Side-chain choices in a minibinder against UPF0311 protein A3K87_08215

The target is the bacterial UPF0311 protein A3K87_08215, and the site spans several strands and their neighboring loops.

Target sequence: MNSKPSSTSRRGALIAGITAMATLADARAADAPPSGVATPTSERIPVVLPRTEFVYEAIVDIAAPMTLGASPFGERFMVPITGGSFEGPGLRGTVLAGGADRQLLRRDGAKNLDAVYELKTDDGVVISVRNTVLSRNPKNAPRYVFSTLQIVAPEGKYGWLNDFVYVGTLDALRPQREAVVIRVYKIV

Starting binder, 63 residues: SDESEELQKLMQKLLDKLRENGGDGDNDEIYDIIEEIAKEYSEKNGDADPERIEFILAAMFFF

Computed backbone of the complex, before any changes:
Amino acid sequence: MNSKPSSTSRRGALIAGITAMATLADARAADAPPSGVATPTSERIPVVLPRTEFVYEAIVDIAAPMTLGASPFGERFMVPITGGSFEGPGLRGTVLAGGADRQLLRRDGAKNLDAVYELKTDDGVVISVRNTVLSRNPKNAPRYVFSTLQIVAPEGKYGWLNDFVYVGTLDALRPQREAVVIRVYKIV
Amino acid sequence: SDESEELQKLMQKLLDKLRENGGDGDNDEIYDIIEEIAKEYSEKNGDADPERIEFILAAMFFF
């Protein structure tokens, strides 16, 4: 899949509101000597596009969704996590069974997914994951399925996992496989 | 009633239809199948609201 990066965020065209009509107080302020007006924030803290670096891909096996019924917050679902695998640079192993993806179908048709589960590396280290997804799959518009992740690793070889902010993507493999593909990236 | 079990059956019907079609339907095709399933179910079950069934089936299928 080839997606272009979204357009770089810019400070909007900056002048329109700034030249707005002076109030009575502004008339007097206009006569004062220039105060130590700070340089615009963009000159002190440049506006740059954040970057990501790939961490791992997981294939997360799932069972059929369980409907939990309507609630004041919307319709709820639970999707058991039954296993899987993950792999990336310096990271590989299995997805442990026993976690779940707990979901809220919002009234506007979007879903909030909240998956909590563990990974186990090939050398035996257990890593905790909470993956919070915003999923929009409208009928006649592009899908939007992206997440934030909280990853907690024990101290040691994989302890660097505790030092980043993570985002991810999710794609389903149904109907061919009852699984989802999750790719995880760290903000740099 | 056993709405949860009925929704699971409808979800399985959706998955079966997609597998018969080679598994690669785009979102529009998937929504058309969901709409068809929801309408058929509502016709057989009298008072079921097909728009609600469609809404829930889509949520069960799309991540």

Every structure and outcome here comes from computed predictions, with no affinity measured.

Binder helix 1 runs past target T67, R174 and P175, helix 2 meets target N137 and K139, and helix 3 lies against target E75, F77 and L105 before ending in a short tail. Each trial makes replacements in the reference, meaning the best binder so far.

Trial 1. Introduced into the binder, L18->I + Y31->L gives a predicted affinity that is compromised. I18 still rests on target P175, but L31 loses the tyrosine's hydrogen bond to the target N137 backbone and its packing against K139. Two hydrogen bonds from the binder's tail also disappear. Position 31 is the likelier cause, though it is not isolated.

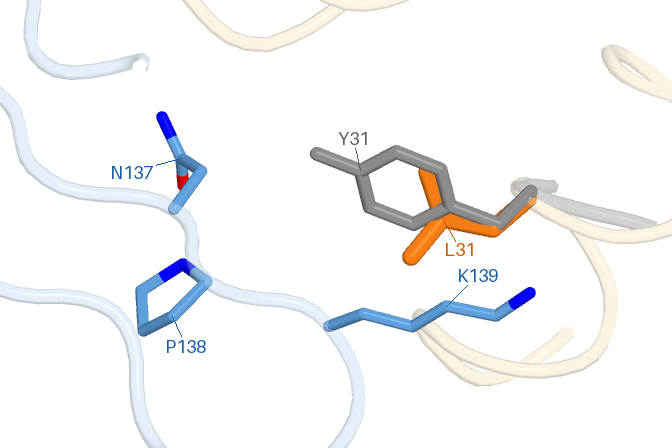
Y31->L near target N137, P138 and K139, with the old side chain gray, the new one orange and target residues blue. In every panel, a dashed line is a polar contact in that particular model; the text goes by what most predictions agree on, which may be fewer bonds.

Trial 2. In the presence of M60->W, predicted binding appears greatly diminished. M60 lies against target T67 and F77 while its backbone hydrogen bonds to R174. With tryptophan the binder cannot be placed reliably, perhaps because a large, rigid ring does not fit where flexible methionine does.

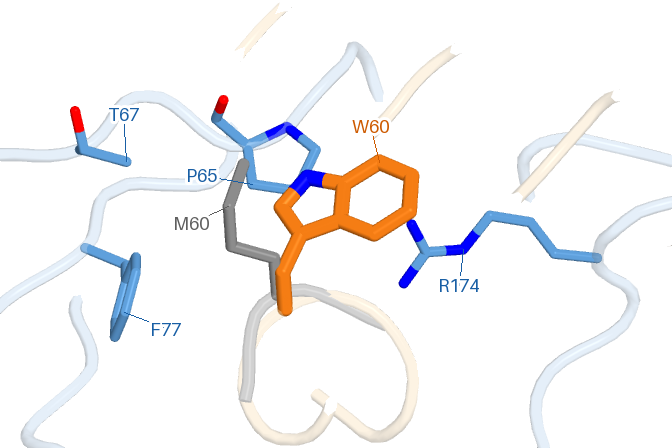
M60->W laid onto the earlier pose, near target P65, T67, F77 and R174.

Trial 3. It seems that L18->F + R19->N, placed in the reference, is very unfavorable to modelled binding. F18 keeps contact with target P175, whereas N19 only grazes it and loses arginine's hydrogen bond to its backbone. Asparagine is probably too short to reach.

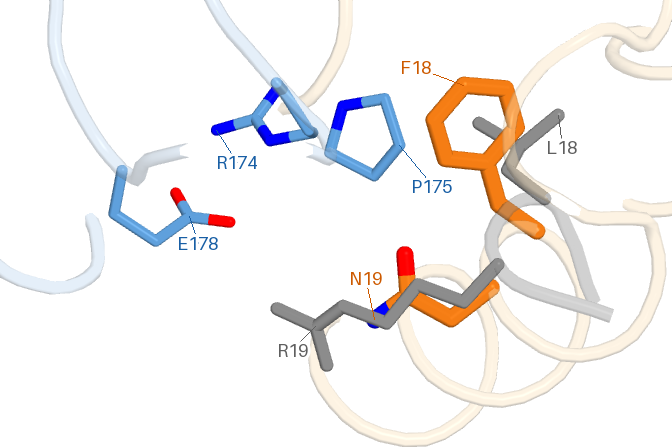
L18->F + R19->N beside target R174, P175 and E178.

Trial 4. Given S4->N + I56->L + F63->I, the model would expect diminished binding. N4 loses the hydrogen bond to target T67, and other helix 1 contacts loosen. L56 keeps target E75 but leaves F77, while I63 trades target I62 and R174 for D171 and A172. The losses are too scattered to blame on one replacement.

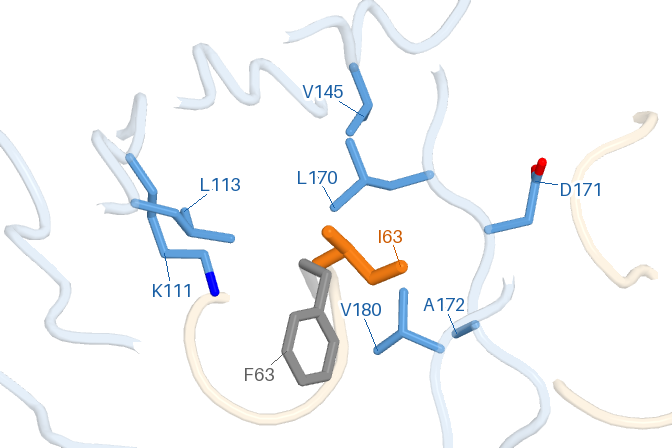
F63->I among target L170, D171, A172 and V180.

Trial 5. Introduced alone, Y31->S lowers the predicted affinity. Serine keeps a hydroxyl but makes no lasting target contact, and binder F62 and F63 both let go of target N137. Tyrosine's reach seems to matter, possibly by steadying that target loop against the binder's tail.

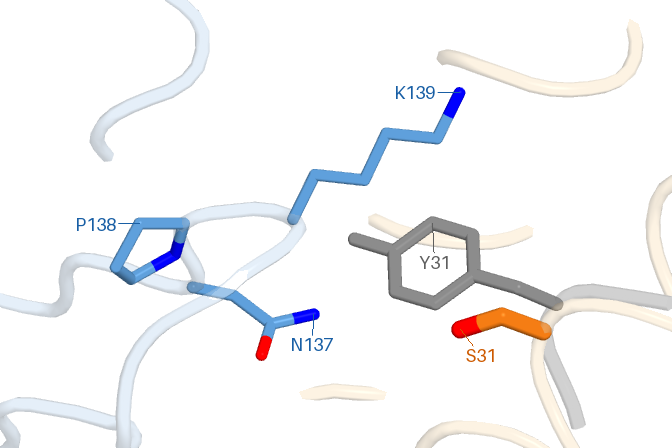
Y31->S beside target N137, P138 and K139.

Trial 6. In the presence of G23->L + D24->L + Y31->I, computed binding appears diminished. The leucines give up two hydrogen bonds to target Q176, although L24 still leans on it. I31 fails to hold target N137 and K139, as leucine and serine did, so the cost of the loop replacements themselves is uncertain.

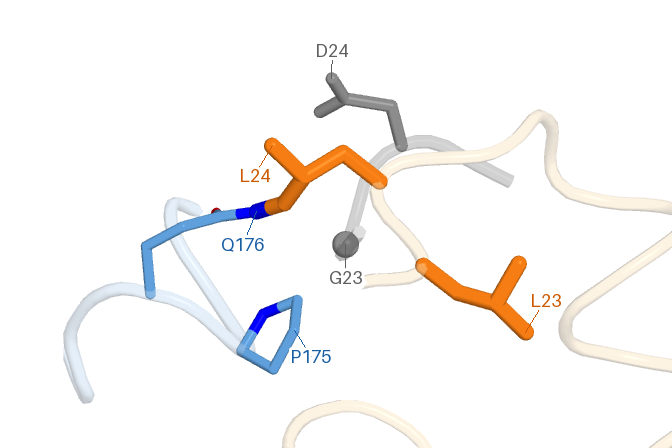
G23->L + D24->L near target P175 and Q176.

Trial 7. It seems that I56->V + M60->R is strongly unfavorable to predicted binding. Both original side chains touch target F77, and the variant has no dependable bound arrangement. Putting a charge against that aromatic surface is plausibly costly, though the smaller valine may contribute.

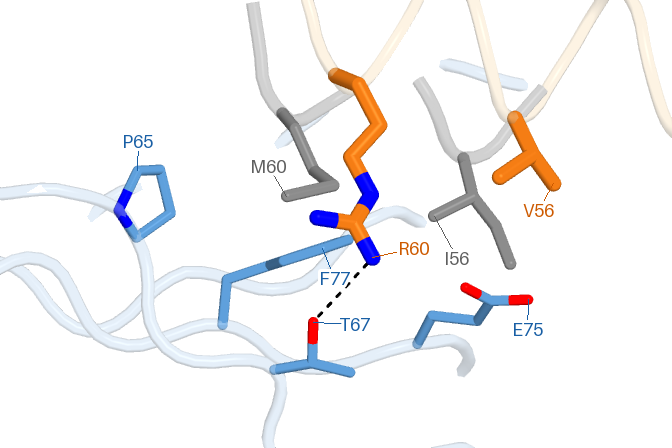
I56->V + M60->R with target P65, T67, E75 and F77.

Trial 8. Given R52->H + A59->V + F62->E, weaker binding is expected. H52 loses the salt bridge to target E75, probably because histidine is shorter and mostly neutral. V59 adds packing against target K111, and E62 swaps packing for a hydrogen bond at target N137, but binder Y31 disengages. The gains apparently do not cover the losses.

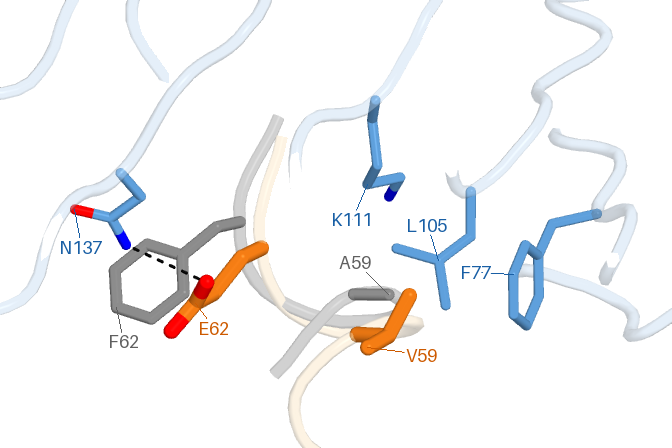
A59->V + F62->E near target F77, L105, K111 and N137.

Trial 9. Introduced into the binder, M60->Q gives a severely compromised predicted affinity. Again no trustworthy placement emerges. Glutamine is close to methionine in size, so bulk cannot explain all the results here. The surface around target T67 and F77 seems to need a side chain both slender and nonpolar.

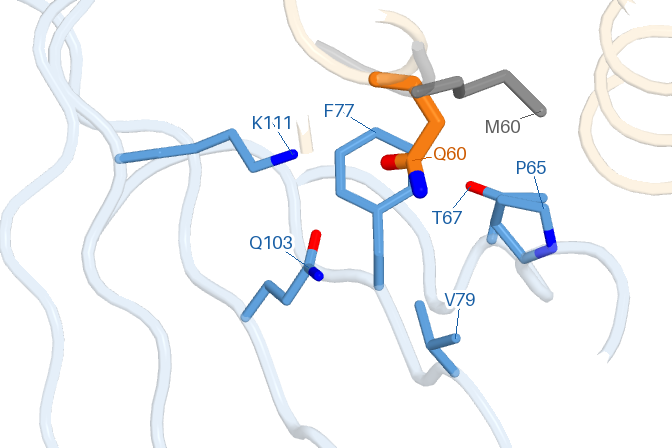
M60->Q among target P65, T67, F77 and V79.

Trial 10. With L15->H + Y31->M + F62->W present, modelled binding appears much diminished. Leucine's packing against target R174 and P175 gives way to glancing histidine contacts, M31 finds no stable partner, and W62 leaves target N137 while keeping its backbone bond to K111. Loosening two target loops together may explain the size of the drop.

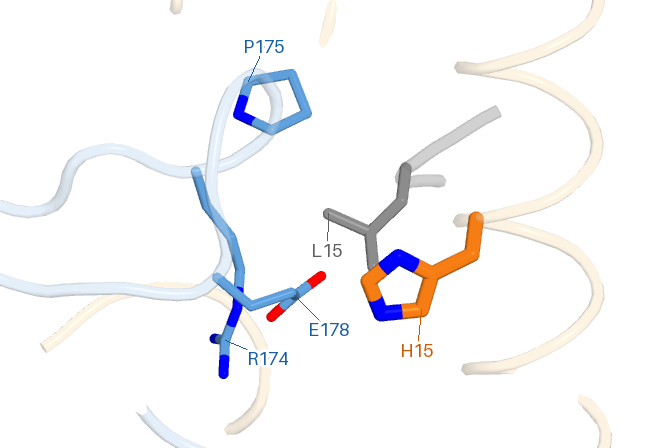
L15->H beside target R174, P175 and E178.

Trial 11. It seems that Y31->R + F55->L + F63->P is highly unfavorable to computed binding. R31 holds target N137 and K139, but L55 loses target L105, and P63 loses target I62, R174 and V180. The binder shifts, bringing its D24 to target R143 and pulling helix 1 off target P65 and T67. Which replacement drives the shift is unresolved.

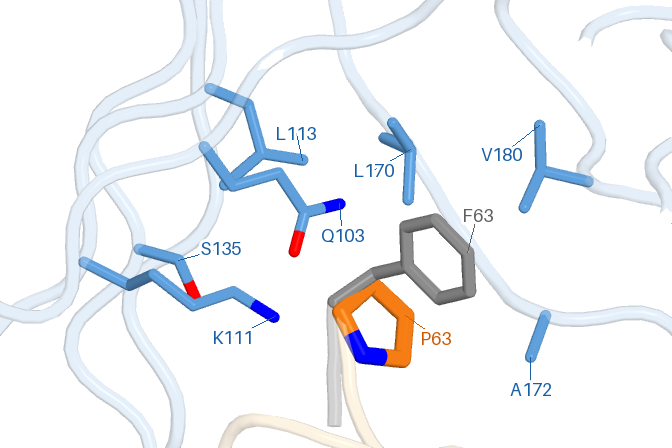
F63->P among target S135, L170, A172 and V180.

Trial 12. Given S4->E + I56->L, the model would expect improved binding. E4 packs against target T67 in place of serine's hydrogen bond, and L56 touches target E75 but not F77. Binder Y31 and F63 pick up target P138 and V79, respectively, which may reflect better seating. L56 also appears in trial 4, so its company evidently matters. Both replacements enter the reference.

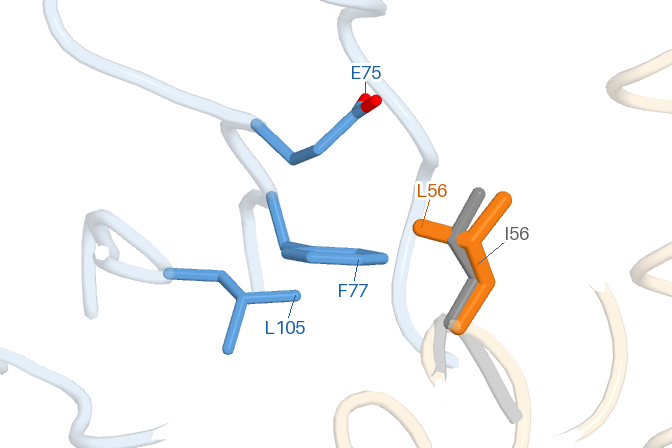
I56->L near target E75, F77 and L105.

Trial 13. Introduced into this reference, F55->I gives an improved predicted affinity. Phenylalanine covers target L105, R107 and G109, while isoleucine only brushes L105, so the local contacts do not explain the gain. The smaller side chain may let the binder settle, as its D28 now reaches target N140 and its F63 reaches target L113. I55 is carried forward.

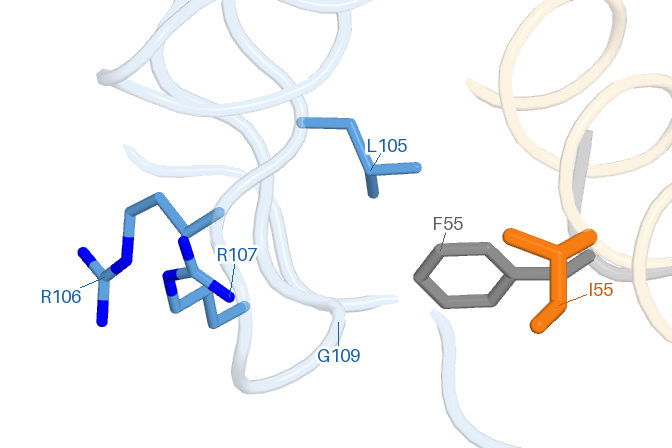
F55->I beside target L105, R106, R107 and G109.

Trial 14. In the presence of F61->Y, predicted binding appears essentially unaffected. Either ring lies against target R174 with the same backbone hydrogen bond, and the added hydroxyl finds no target partner. The reference keeps F61.

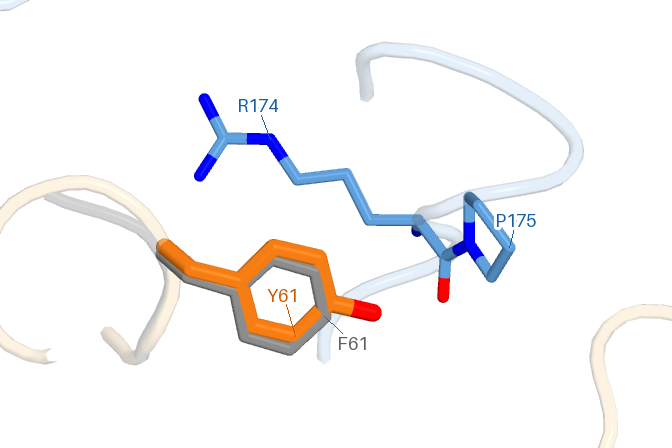
F61->Y next to target R174 and P175.

Trial 15. It seems that M11->Y + N27->D + F61->Y is favorable to modelled binding. Where methionine only rests on target R174, Y11 hydrogen bonds to target R174 and E178 and packs against A64, P65 and E178. D27 turns a faint contact with target R143 into a salt bridge. Since Y61 alone changes little, the gain probably comes from Y11, D27 or both. All three join the reference.

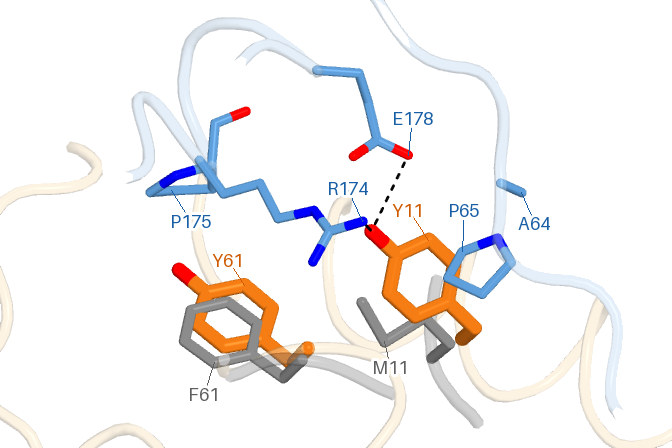
M11->Y + F61->Y with target A64, P65, R174 and E178.

Trial 16. Given G25->F + Y31->R, the model would expect roughly unaltered binding. Neither residue at binder position 25 engages the target. R31 preserves the packing against target K139 and bonds to the N137 backbone, suggesting that a long side chain with a polar tip can stand in for tyrosine. The reference is unchanged.

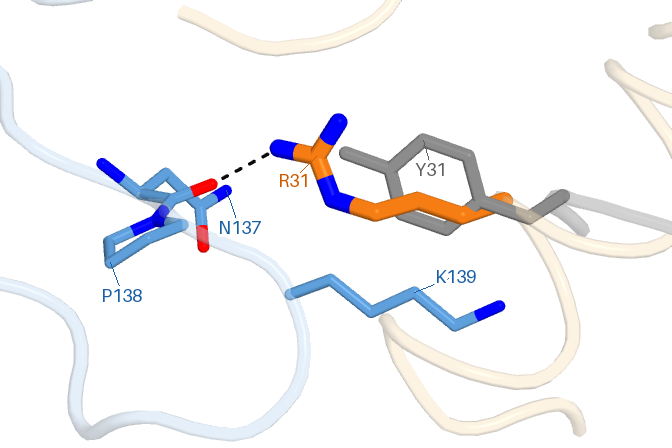
Y31->R beside target N137, P138 and K139.

Trial 17. Introduced alone, F63->P gives a predicted affinity that is about conserved. Proline touches less of the hydrophobic patch but keeps target L170, A172 and the backbone bond to S135. The ring thus looks dispensable here, and the drop in trial 11 may reflect the other replacements or the earlier background. F63 stays.

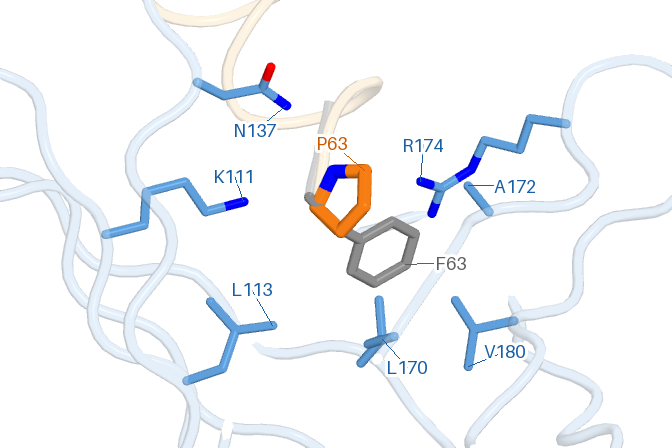
F63->P among target L113, L170, A172, R174 and V180.

Trial 18. In the presence of R52->H + Y61->E, computed binding appears diminished. E61 gains a salt bridge to target R174, but H52 again forfeits the one to target E75, and binder Y11 and L15 lose target E178 and P175, respectively. The new charge pair apparently cannot compensate, and neither replacement is kept.

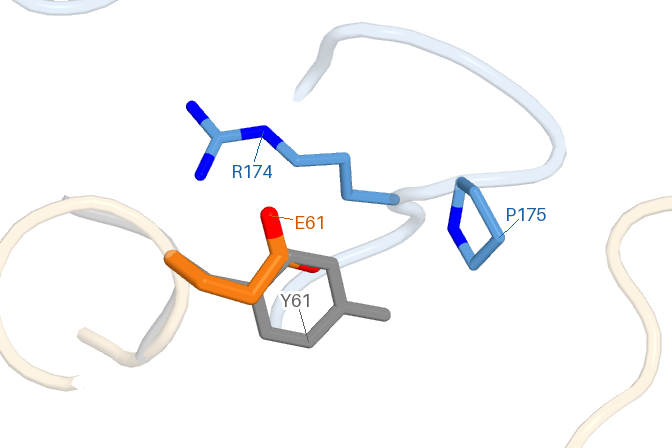
Y61->E next to target R174 and P175.

The best design is the reference from trial 15, carrying S4->E + M11->Y + N27->D + F55->I + I56->L + F61->Y. It is predicted to bind far better than the start, with a confidently modelled interface.

Final sequence: SDEEEELQKLYQKLLDKLRENGGDGDDDEIYDIIEEIAKEYSEKNGDADPERIEILLAAMYFF

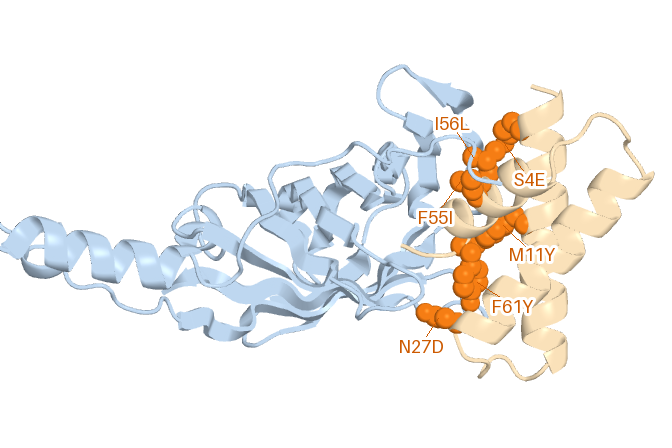
The final complex, with the target pale blue, the binder pale orange and side chains that differ from the start as orange spheres.

The predictions most clearly favor methionine at binder position 60, against target P65, T67 and F77, with bulky, polar or charged substitutes best avoided. Around it, the binder's backbone bonds to target K111, R174 and S135, and position 61 accepts phenylalanine or tyrosine while 63 tolerates proline in the final background. Isoleucine is preferred to phenylalanine at 55. Position 31 favors tyrosine or arginine reaching target K139 over short or purely nonpolar side chains.

On evidence from combined replacements, the predictions also favor binder E4 with L56, Y11 bridging target R174 and E178, and the charge pairs of binder D27 with target R143 and binder R52 with target E75. They favor keeping binder L15 and R19 against target P175 and binder G23 by target Q176, and they argue against trading these contacts for new ones elsewhere.